An arginine on a helix of the ImpE protein from Planctomycetia meets a glutamate, an aspartate and a phenylalanine of the 63-residue minibinder examined here. Every structure below is a model, and every effect on binding is computed rather than measured.

Target sequence: MLAEGRLADAVAHQETAVAAAPTDPAARRLLVDLLAFAGRFDDALEHLARIQIDEPEWPEVEREFHRLFRSERLRTGGGREPNILPEPPPNHATRRWKAVRFLRRAEPDNAVRAIDAADAASPHVRGFINGAEFDGLRDADDRFASVLEVFRGGEYVWVPWEALRKVQLAPAAALLDQLYRPATLTFRDGTTMPVHLPLVYPVSYRTEGEFALGTDTDHVCPDNGPTRCVGGKLLLVGDGDEQMLSECRLIEVR

Starting binder: MTEEEFEQISDEMFELFAQLIEVKEEKEKAGGKNSSEYDAKIESLLKQIAEKKAIAEAYKRSQ

Co-folded model of the target and the binder:
């Protein structure tokens, strides 16, 4: 079902499977993950609440899901500024947030000016992805070009690329890990932070198939306004070579 | 209802889910003591969630 790129069909199928076996925790867990891909987070939380596992660790598992969905809600709603770490935020990151605010206010000319200022202030980044050297790194989306989007502790966080020494992505163990990938950030000072990385751009669930699943990326290049992306998060390395974030195991920044 | 009121309903639902998780943890830590009291709290929270979800769904359909 998922391999066919039809998320809505997969959700409907799994809703039927859960209805036929309402006490099966594995069936309901799969539905929770599919609903998260579909952006139906309140439905996902309702089903999560109905999973009955008599283990002392289960409430913390539920809490982790709740934190992830809260982080996503903060990313897509409210207009609340992300927490930019480490403090103090560099000028390029604050200018990108200004661009996001201008876009929410339907002011694309001002968003482009803020993006241009952010690009001019963005440091050049070098390093390795999966052992392959790169000279130049940005997100393909102008809103996030010089920052990594991060979910941690139910918060929505931006981390400038130059603040990182290393990003280590864990292998996907569950379906949800293909939407929100467990990772460890290592900062320049050597401190580490366990996080989740969203593998899709905000509101990708409003698209079809491979974009909602994050297996492909689409660009929205308006005549007036910054370039935005939908679907799988895409990095541009070097002379513009494309690298899906979901395919990264280790990003090292010199 | 307004977009702001819809966002408030969503905030309240997320808070109710957080409370539900806390009550489930308290029930587990109680090891079977006061089980019917915890179950009543859980049922009450689920009912409140269902009420707010119905309001949110009606708003979504009107958009």
């Amino acid at each position: 079902m998922l391999a066919e790129g039809r998320l809505a069909d997969a959700v409907a199928h799994q809703e039927t499977a859960v209805a036929a076996a309402p006490t099966d925790p594995a069936a309901r867990r799969l539905l929770v993950d599919l609903l998260a891909f579909a952006g139906r987070f309140d439905d996902a939380l309702e089903h999560l609440a109905r999973i009955q596992i008599d283990e002392p660790e289960w409430p913390e598992v539920e809490r982790e899901f709740h934190r992830l969905f809260r982080s996503e809600r903060l990313r897509t709603g409210g207009g609340r500024e992300p927490n930019i770490l480490p403090e103090p935020p560099p000028n390029h990151a604050t200018r990108r947030w200004k661009a996001v605010r201008f876009l929410r206010r339907a002011e694309p000319d001002n968003a482009v000016r803020a993006i241009d200022a952010a690009d001019a202030a963005s440091p050049h980044v070098r390093g390795f992805i999966n052992g392959a050297e790169f000279d130049g790194l940005r997100d393909a989306d102008d809103r996030f070009a010089s920052v990594l989007e991060v979910f941690r502790g139910g918060e929505y966080v931006w981390v400038p690329w130059e603040a990182l020494r290393k990003v280590q992505l864990a292998p996907a163990a569950a379906l949800l890990d293909q939407l929100y990938r467990p990772a460890t950030l290592t900062f320049r000072d050597g401190t580490t932070m366990p996080v989740h990385l969203p593998l899709v751009y905000p509101v990708s669930y409003r698209t079809e198939g491979e974009f909602a699943l994050g297996t492909d990326t689409d660009h929205v290049c308006p005549d007036n306004g910054p370039t935005r992306c939908v679907g799988g998060k895409l990095l541009l390395v070097g002379d513009g070579d494309e690298q899906m974030l979901s395919e990264c195991r280790l990003i090292e920044v010199r | 209802m307004t977009e702001e009121e819809f966002e408030q309903i969503s905030d309240e639902m997320f808070e109710l889910f957080a409370q539900l998780i806390e009550v489930k943890e308290e029930k587990e830590k109680a090891g079977g003591k006061n089980s019917s009291e915890y179950d009543a709290k859980i049922e009450s929270l689920l009912k409140q969630i269902a009420e707010k979800k119905a309001i949110a769904e009606a708003y979504k359909r009107s958009q």

That arginine is R73. The binder's first helix runs from it, past target L45 and H66, to a loop carrying D54, E55 and P56. The second helix faces the target's acidic D42, D43 and E46. Each trial is compared with the baseline, the best design so far.

The first trial, D11W with F14V, is a large predicted loss for binding. In the baseline, binder D11 forms a salt bridge with target R73, while binder F14 lies against target L45, H66, F69, R70 and R73. The variant cannot be placed with confidence. Losing the charge, shrinking the hydrophobic side chain or both could be responsible.

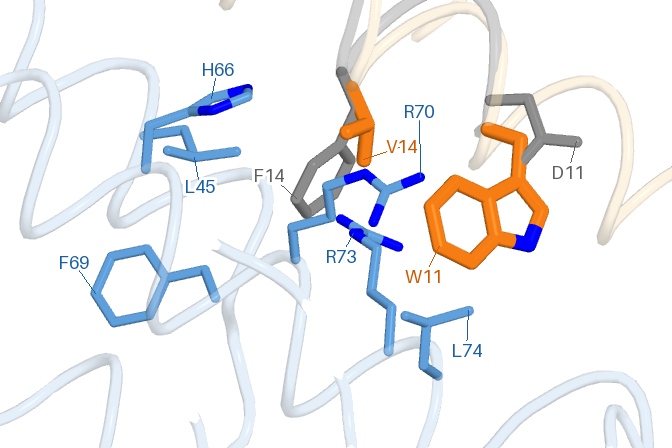
D11W and F14V near target L45, H66, F69, R70 and R73, with old side chains gray, new ones orange and target residues blue. Here and below, any dashes link polar atoms that lie close in one sampled model; the discussion ignores those that don't recur across predictions.

Here is what S10M and K53L do in the model: they lower affinity sharply. Binder S10 only grazes target R73, but binder K53 forms salt bridges with target D43 and E46, which leucine cannot do. Again no reliable pose emerges. The missing lysine is the likelier cause, though the swaps are not separated.

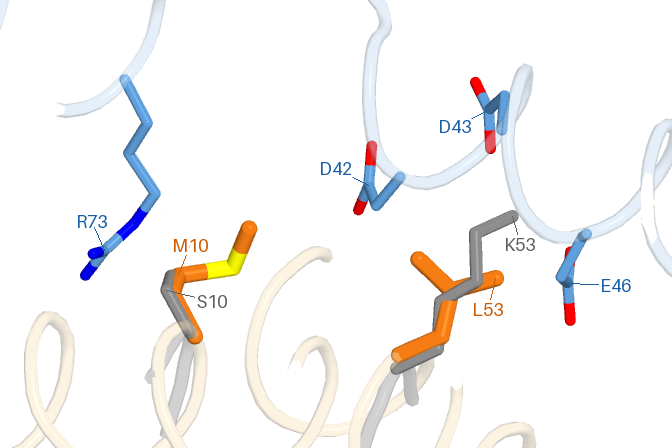
S10M and K53L, laid onto the earlier design's pose, with target D42, D43, E46 and R73.

With S10R in place, the target is predicted to be engaged about as well as by the baseline. The arginine reaches target D42 for a salt bridge, but also rests against the like-charged R73, and binder K60 loses its own bridge to D42. The gains and costs appear to cancel.

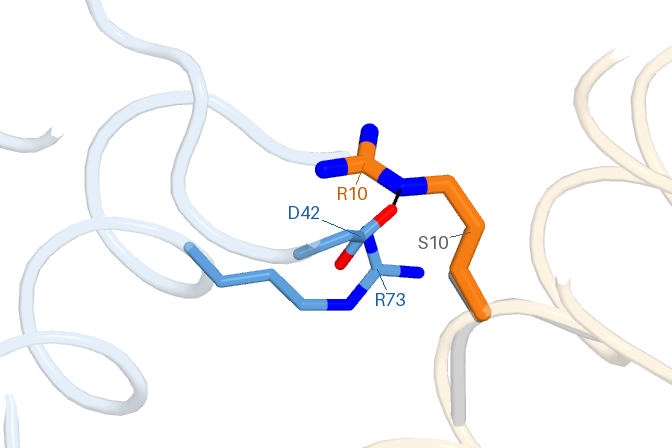
S10R with target D42 and R73.

E57R weakens predicted binding to the target. Binder E57 sits near target D42 and D43, and arginine turns that repulsion into salt bridges. However, it also approaches target R40, and the bridge from binder K60 to D42 disappears. Reversing a charge may simply exchange one unfavorable neighbor for another.

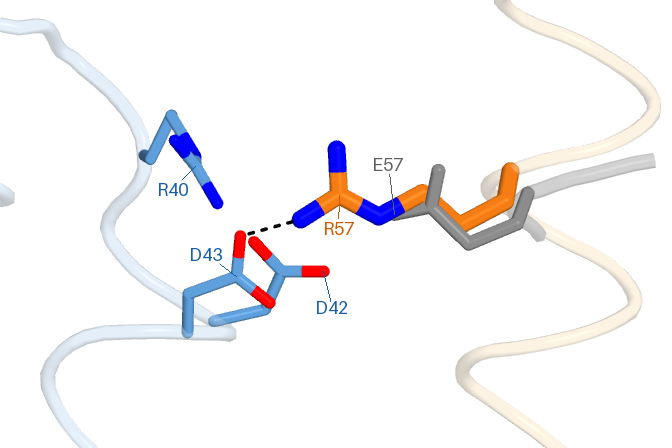
E57R with target R40, D42 and D43.

F14R with E57D is roughly binding-neutral in the prediction. Binder R14 makes no lasting contact, the bridge from binder D11 to target R73 is lost, and binder D57 remains near the like-charged target D43. Binder F17 gains packing on target A49 and H66, which may compensate, but the contacts do not fully explain this tolerance.

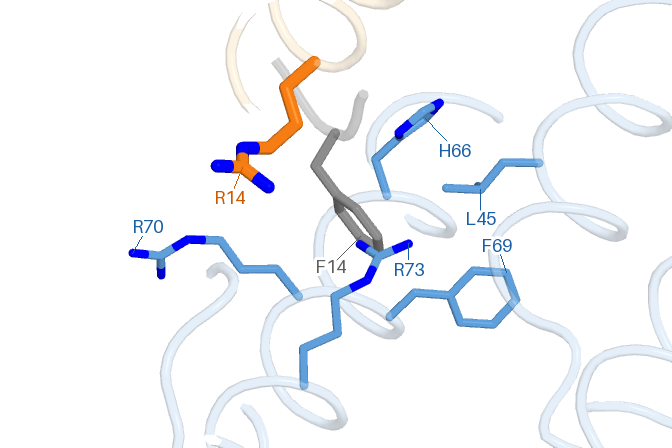
F14R with target L45, H66, F69, R70 and R73.

What E28F does to this binder is raise its predicted affinity. The glutamate lay close to target D54, acid against acid. Phenylalanine removes that repulsion and packs against D54, E55 and P56, suggesting that even an acidic loop offers a useful surface for a ring. E28F joins the baseline.

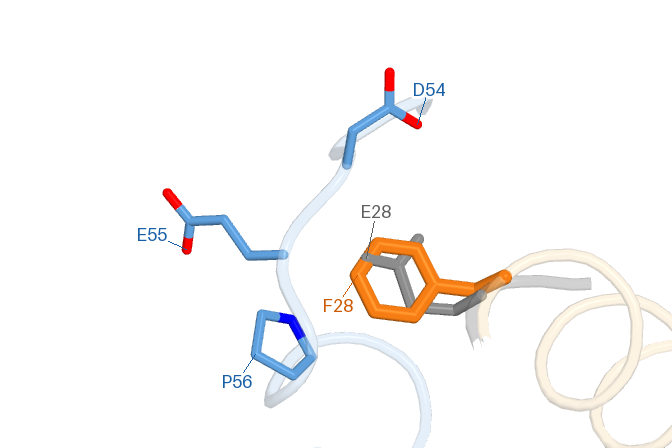
E28F with target D54, E55 and P56.

With F17W in place, the modelled binder engages the target far worse than the baseline does. Tryptophan keeps the phenylalanine's contacts with target L45 and E46 and adds A49. Elsewhere, binder E7 loses its salt bridge to target R73, while binder D11 gains one to R80. These modest shifts do not account for so large a drop.

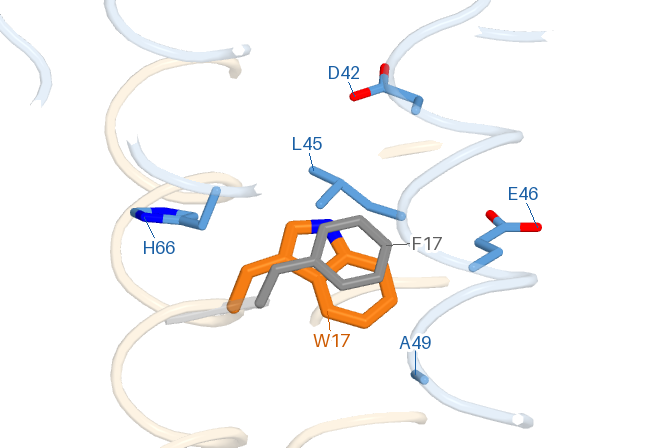
F17W with target D42, L45, E46, A49 and H66.

F14K weakens binding in the model. Like arginine before it, lysine finds no stable contact in the patch beside target R70 and R73. This time both binder E7 and D11 lose their bridges to R73, and binder M13 leaves target D42. These wider losses may be why new packing by binder F17 and L20 falls short.

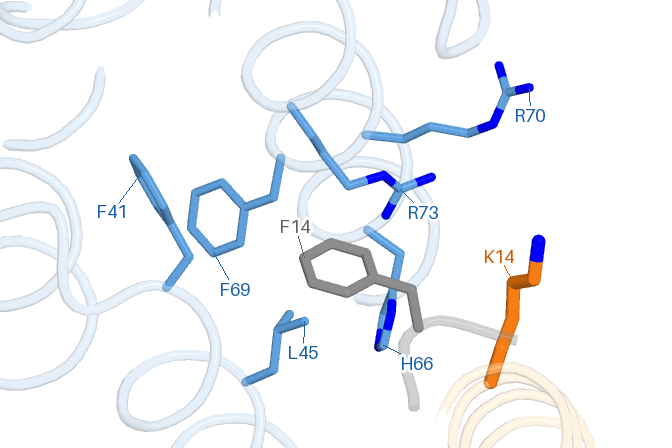
F14K with target L45, H66, F69, R70 and R73.

F14Y with I21E is a large loss for predicted binding. Tyrosine adds only a hydroxyl to the ring at binder position 14, whereas glutamate puts a charge where binder I21 packed against target E62, R63 and H66. No dependable pose results. A partly buried acid beside E62 is a plausible cause, but the tyrosine cannot be cleared.

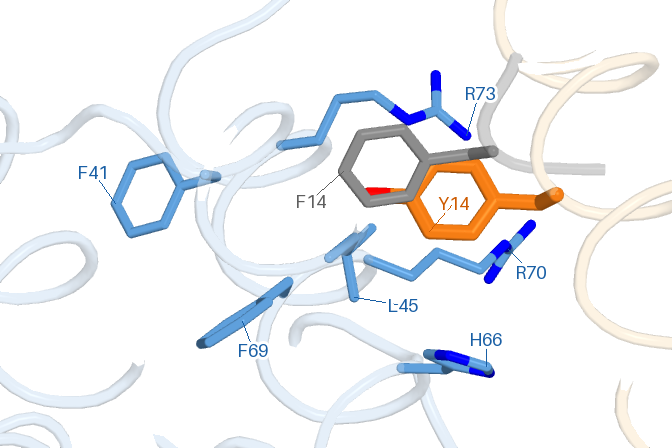
F14Y with target L45, H66, F69, R70 and R73.

Together, F14W and E25G keep predicted affinity about unchanged. Tryptophan retains most of the phenylalanine's packing, reaches target F41 and hydrogen-bonds to D42. Glycine gives up binder E25's salt bridge to target R63 and scarcely meets P59. Since glycine also tends to destabilize helices, one swap may be offsetting the other.

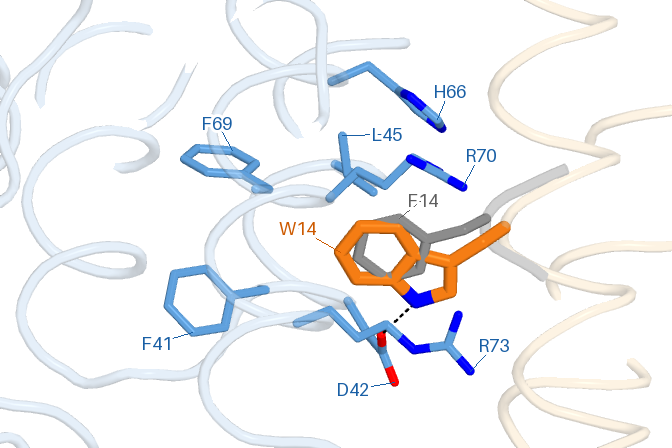
F14W with target F41, D42, L45, H66, F69, R70 and R73.

With F14L and K60R in place, computed engagement of the target roughly matches the baseline. Leucine no longer reaches target L45 or F69 but still packs on H66, R70 and R73. Binder R60 preserves the lysine's salt bridge to target D42. An aromatic ring thus seems dispensable at position 14.

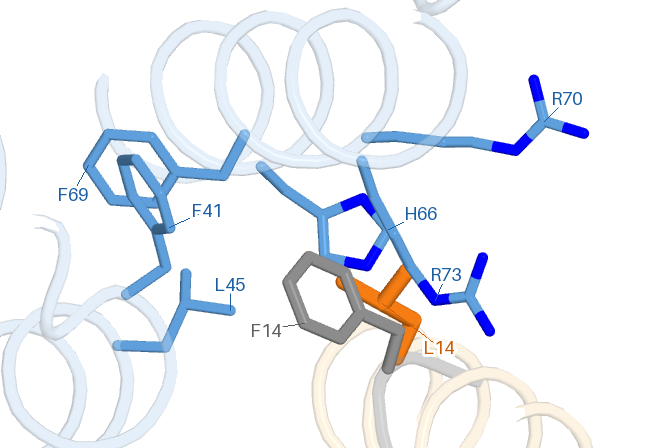
F14L with target L45, H66, F69, R70 and R73.

M13L with F14M strengthens predicted binding to the target. Binder L13 makes less contact with target D42 than the methionine did, and binder M14 covers less than the ring did, keeping L45, H66 and R70. Binder S10 now packs on and hydrogen-bonds to target R73, although binder K60 loses its bridge to D42. A flexible methionine may let the helix settle better, but neither swap is tested alone. Both enter the baseline.

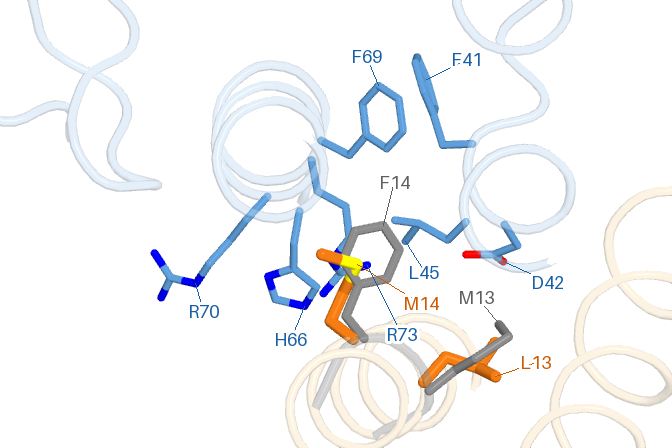
M13L and F14M with target D42, L45, H66, R70 and R73.

F17W with K24R is predicted to be a large loss for binding. Binder W17 packs on target L45 and E46 and hydrogen-bonds to D42. Binder R24 keeps the salt bridge to target E62 but only packs on A49, where lysine hydrogen-bonded to the backbone. Binder S10 also loses its hydrogen bond to target R73, and binder M14 its packing on H66. Either swap could be responsible.

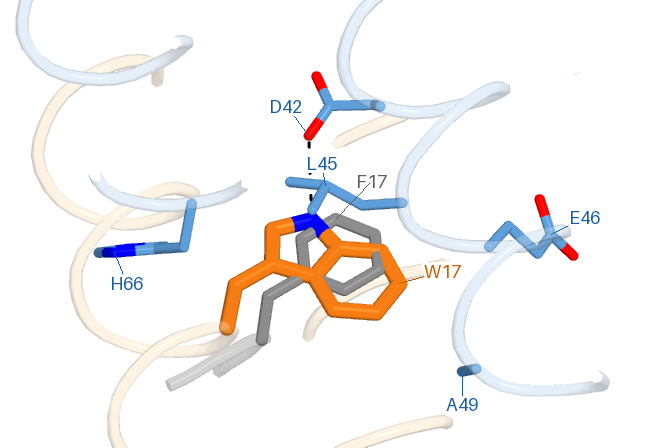
F17W with target D42, L45, E46, A49 and H66.

Here is what F17W and E25A do to this binder: they raise its computed affinity. Tryptophan makes the same contacts as in the previous trial, while binder K24 is retained. Alanine, which favors helices, gives up the bridge to target R63 but still packs on P59, and binder E7 gains contact with target G77. Tryptophan's effect seems to depend on its neighbors, and the gain cannot be assigned to either swap. Both are carried into the baseline.

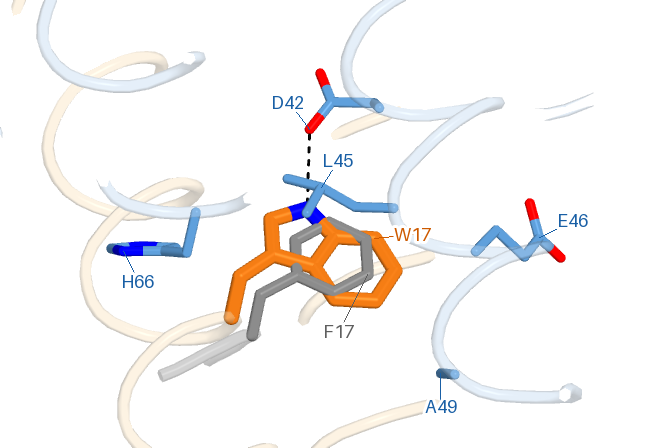
F17W with target D42, L45, E46, A49 and H66.

With E7Q and L46F in place, the target is engaged about as well as by the baseline, according to the model. Glutamine replaces binder E7's salt bridge to target R73 with a hydrogen bond, keeping the backbone hydrogen bond and the contact with G77. Binder F46 reaches target A49, which the leucine did not, while binder D11 loses a bridge to target R80. These small exchanges seem to balance, and the baseline stands.

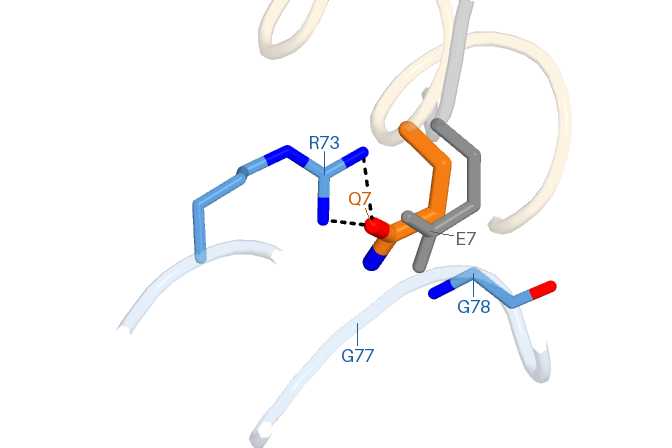
E7Q with target R73, G77 and G78.

The best design carries M13L, F14M, F17W, E25A and E28F. Its interface is modelled with confidence, and its predicted binding is far better than that of the starting binder.

Final binder: MTEEEFEQISDELMELWAQLIEVKAEKFKAGGKNSSEYDAKIESLLKQIAEKKAIAEAYKRSQ

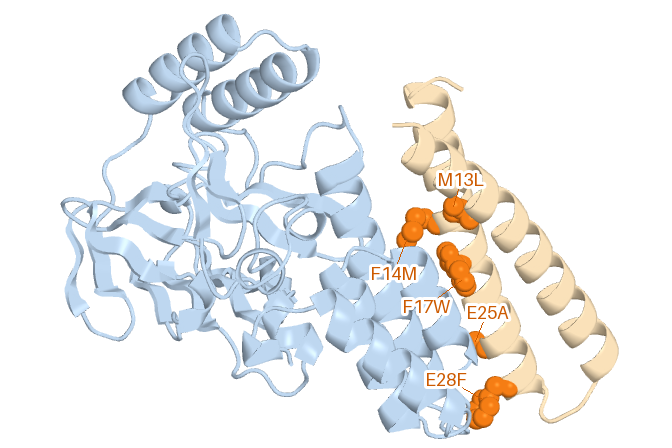
The final complex, with the target pale blue, the binder pale orange and side chains that differ from the start as orange spheres.

For this target, the predictions favor a helix with a largely nonpolar face and charged partners along its edges. The clearest preference is at binder position 28, for phenylalanine over an acid against the target's D54 to P56 loop. Position 14 suits methionine, in company with L13, against target H66 and R70. Leucine and tryptophan are tolerated there in paired swaps, whereas basic side chains find no steady partner. Binder I21 is best left hydrophobic beside target E62 and H66. Tryptophan at position 17, over target L45 and E46, is favored only in the design that also has L13, M14, K24 and A25.

Around this core, the favored design keeps binder E7 and D11 facing target R73, binder E22 facing R63, binder K24 reaching E62 and the backbone of A49, and binder K53 pairing with D43 and E46. The predictions argue against arginine at position 57, near target R40, and call for caution in replacing D11, I21, K24 or K53, each changed only in pairs that fared badly. An added salt bridge or a larger side chain does not by itself ensure better predicted binding.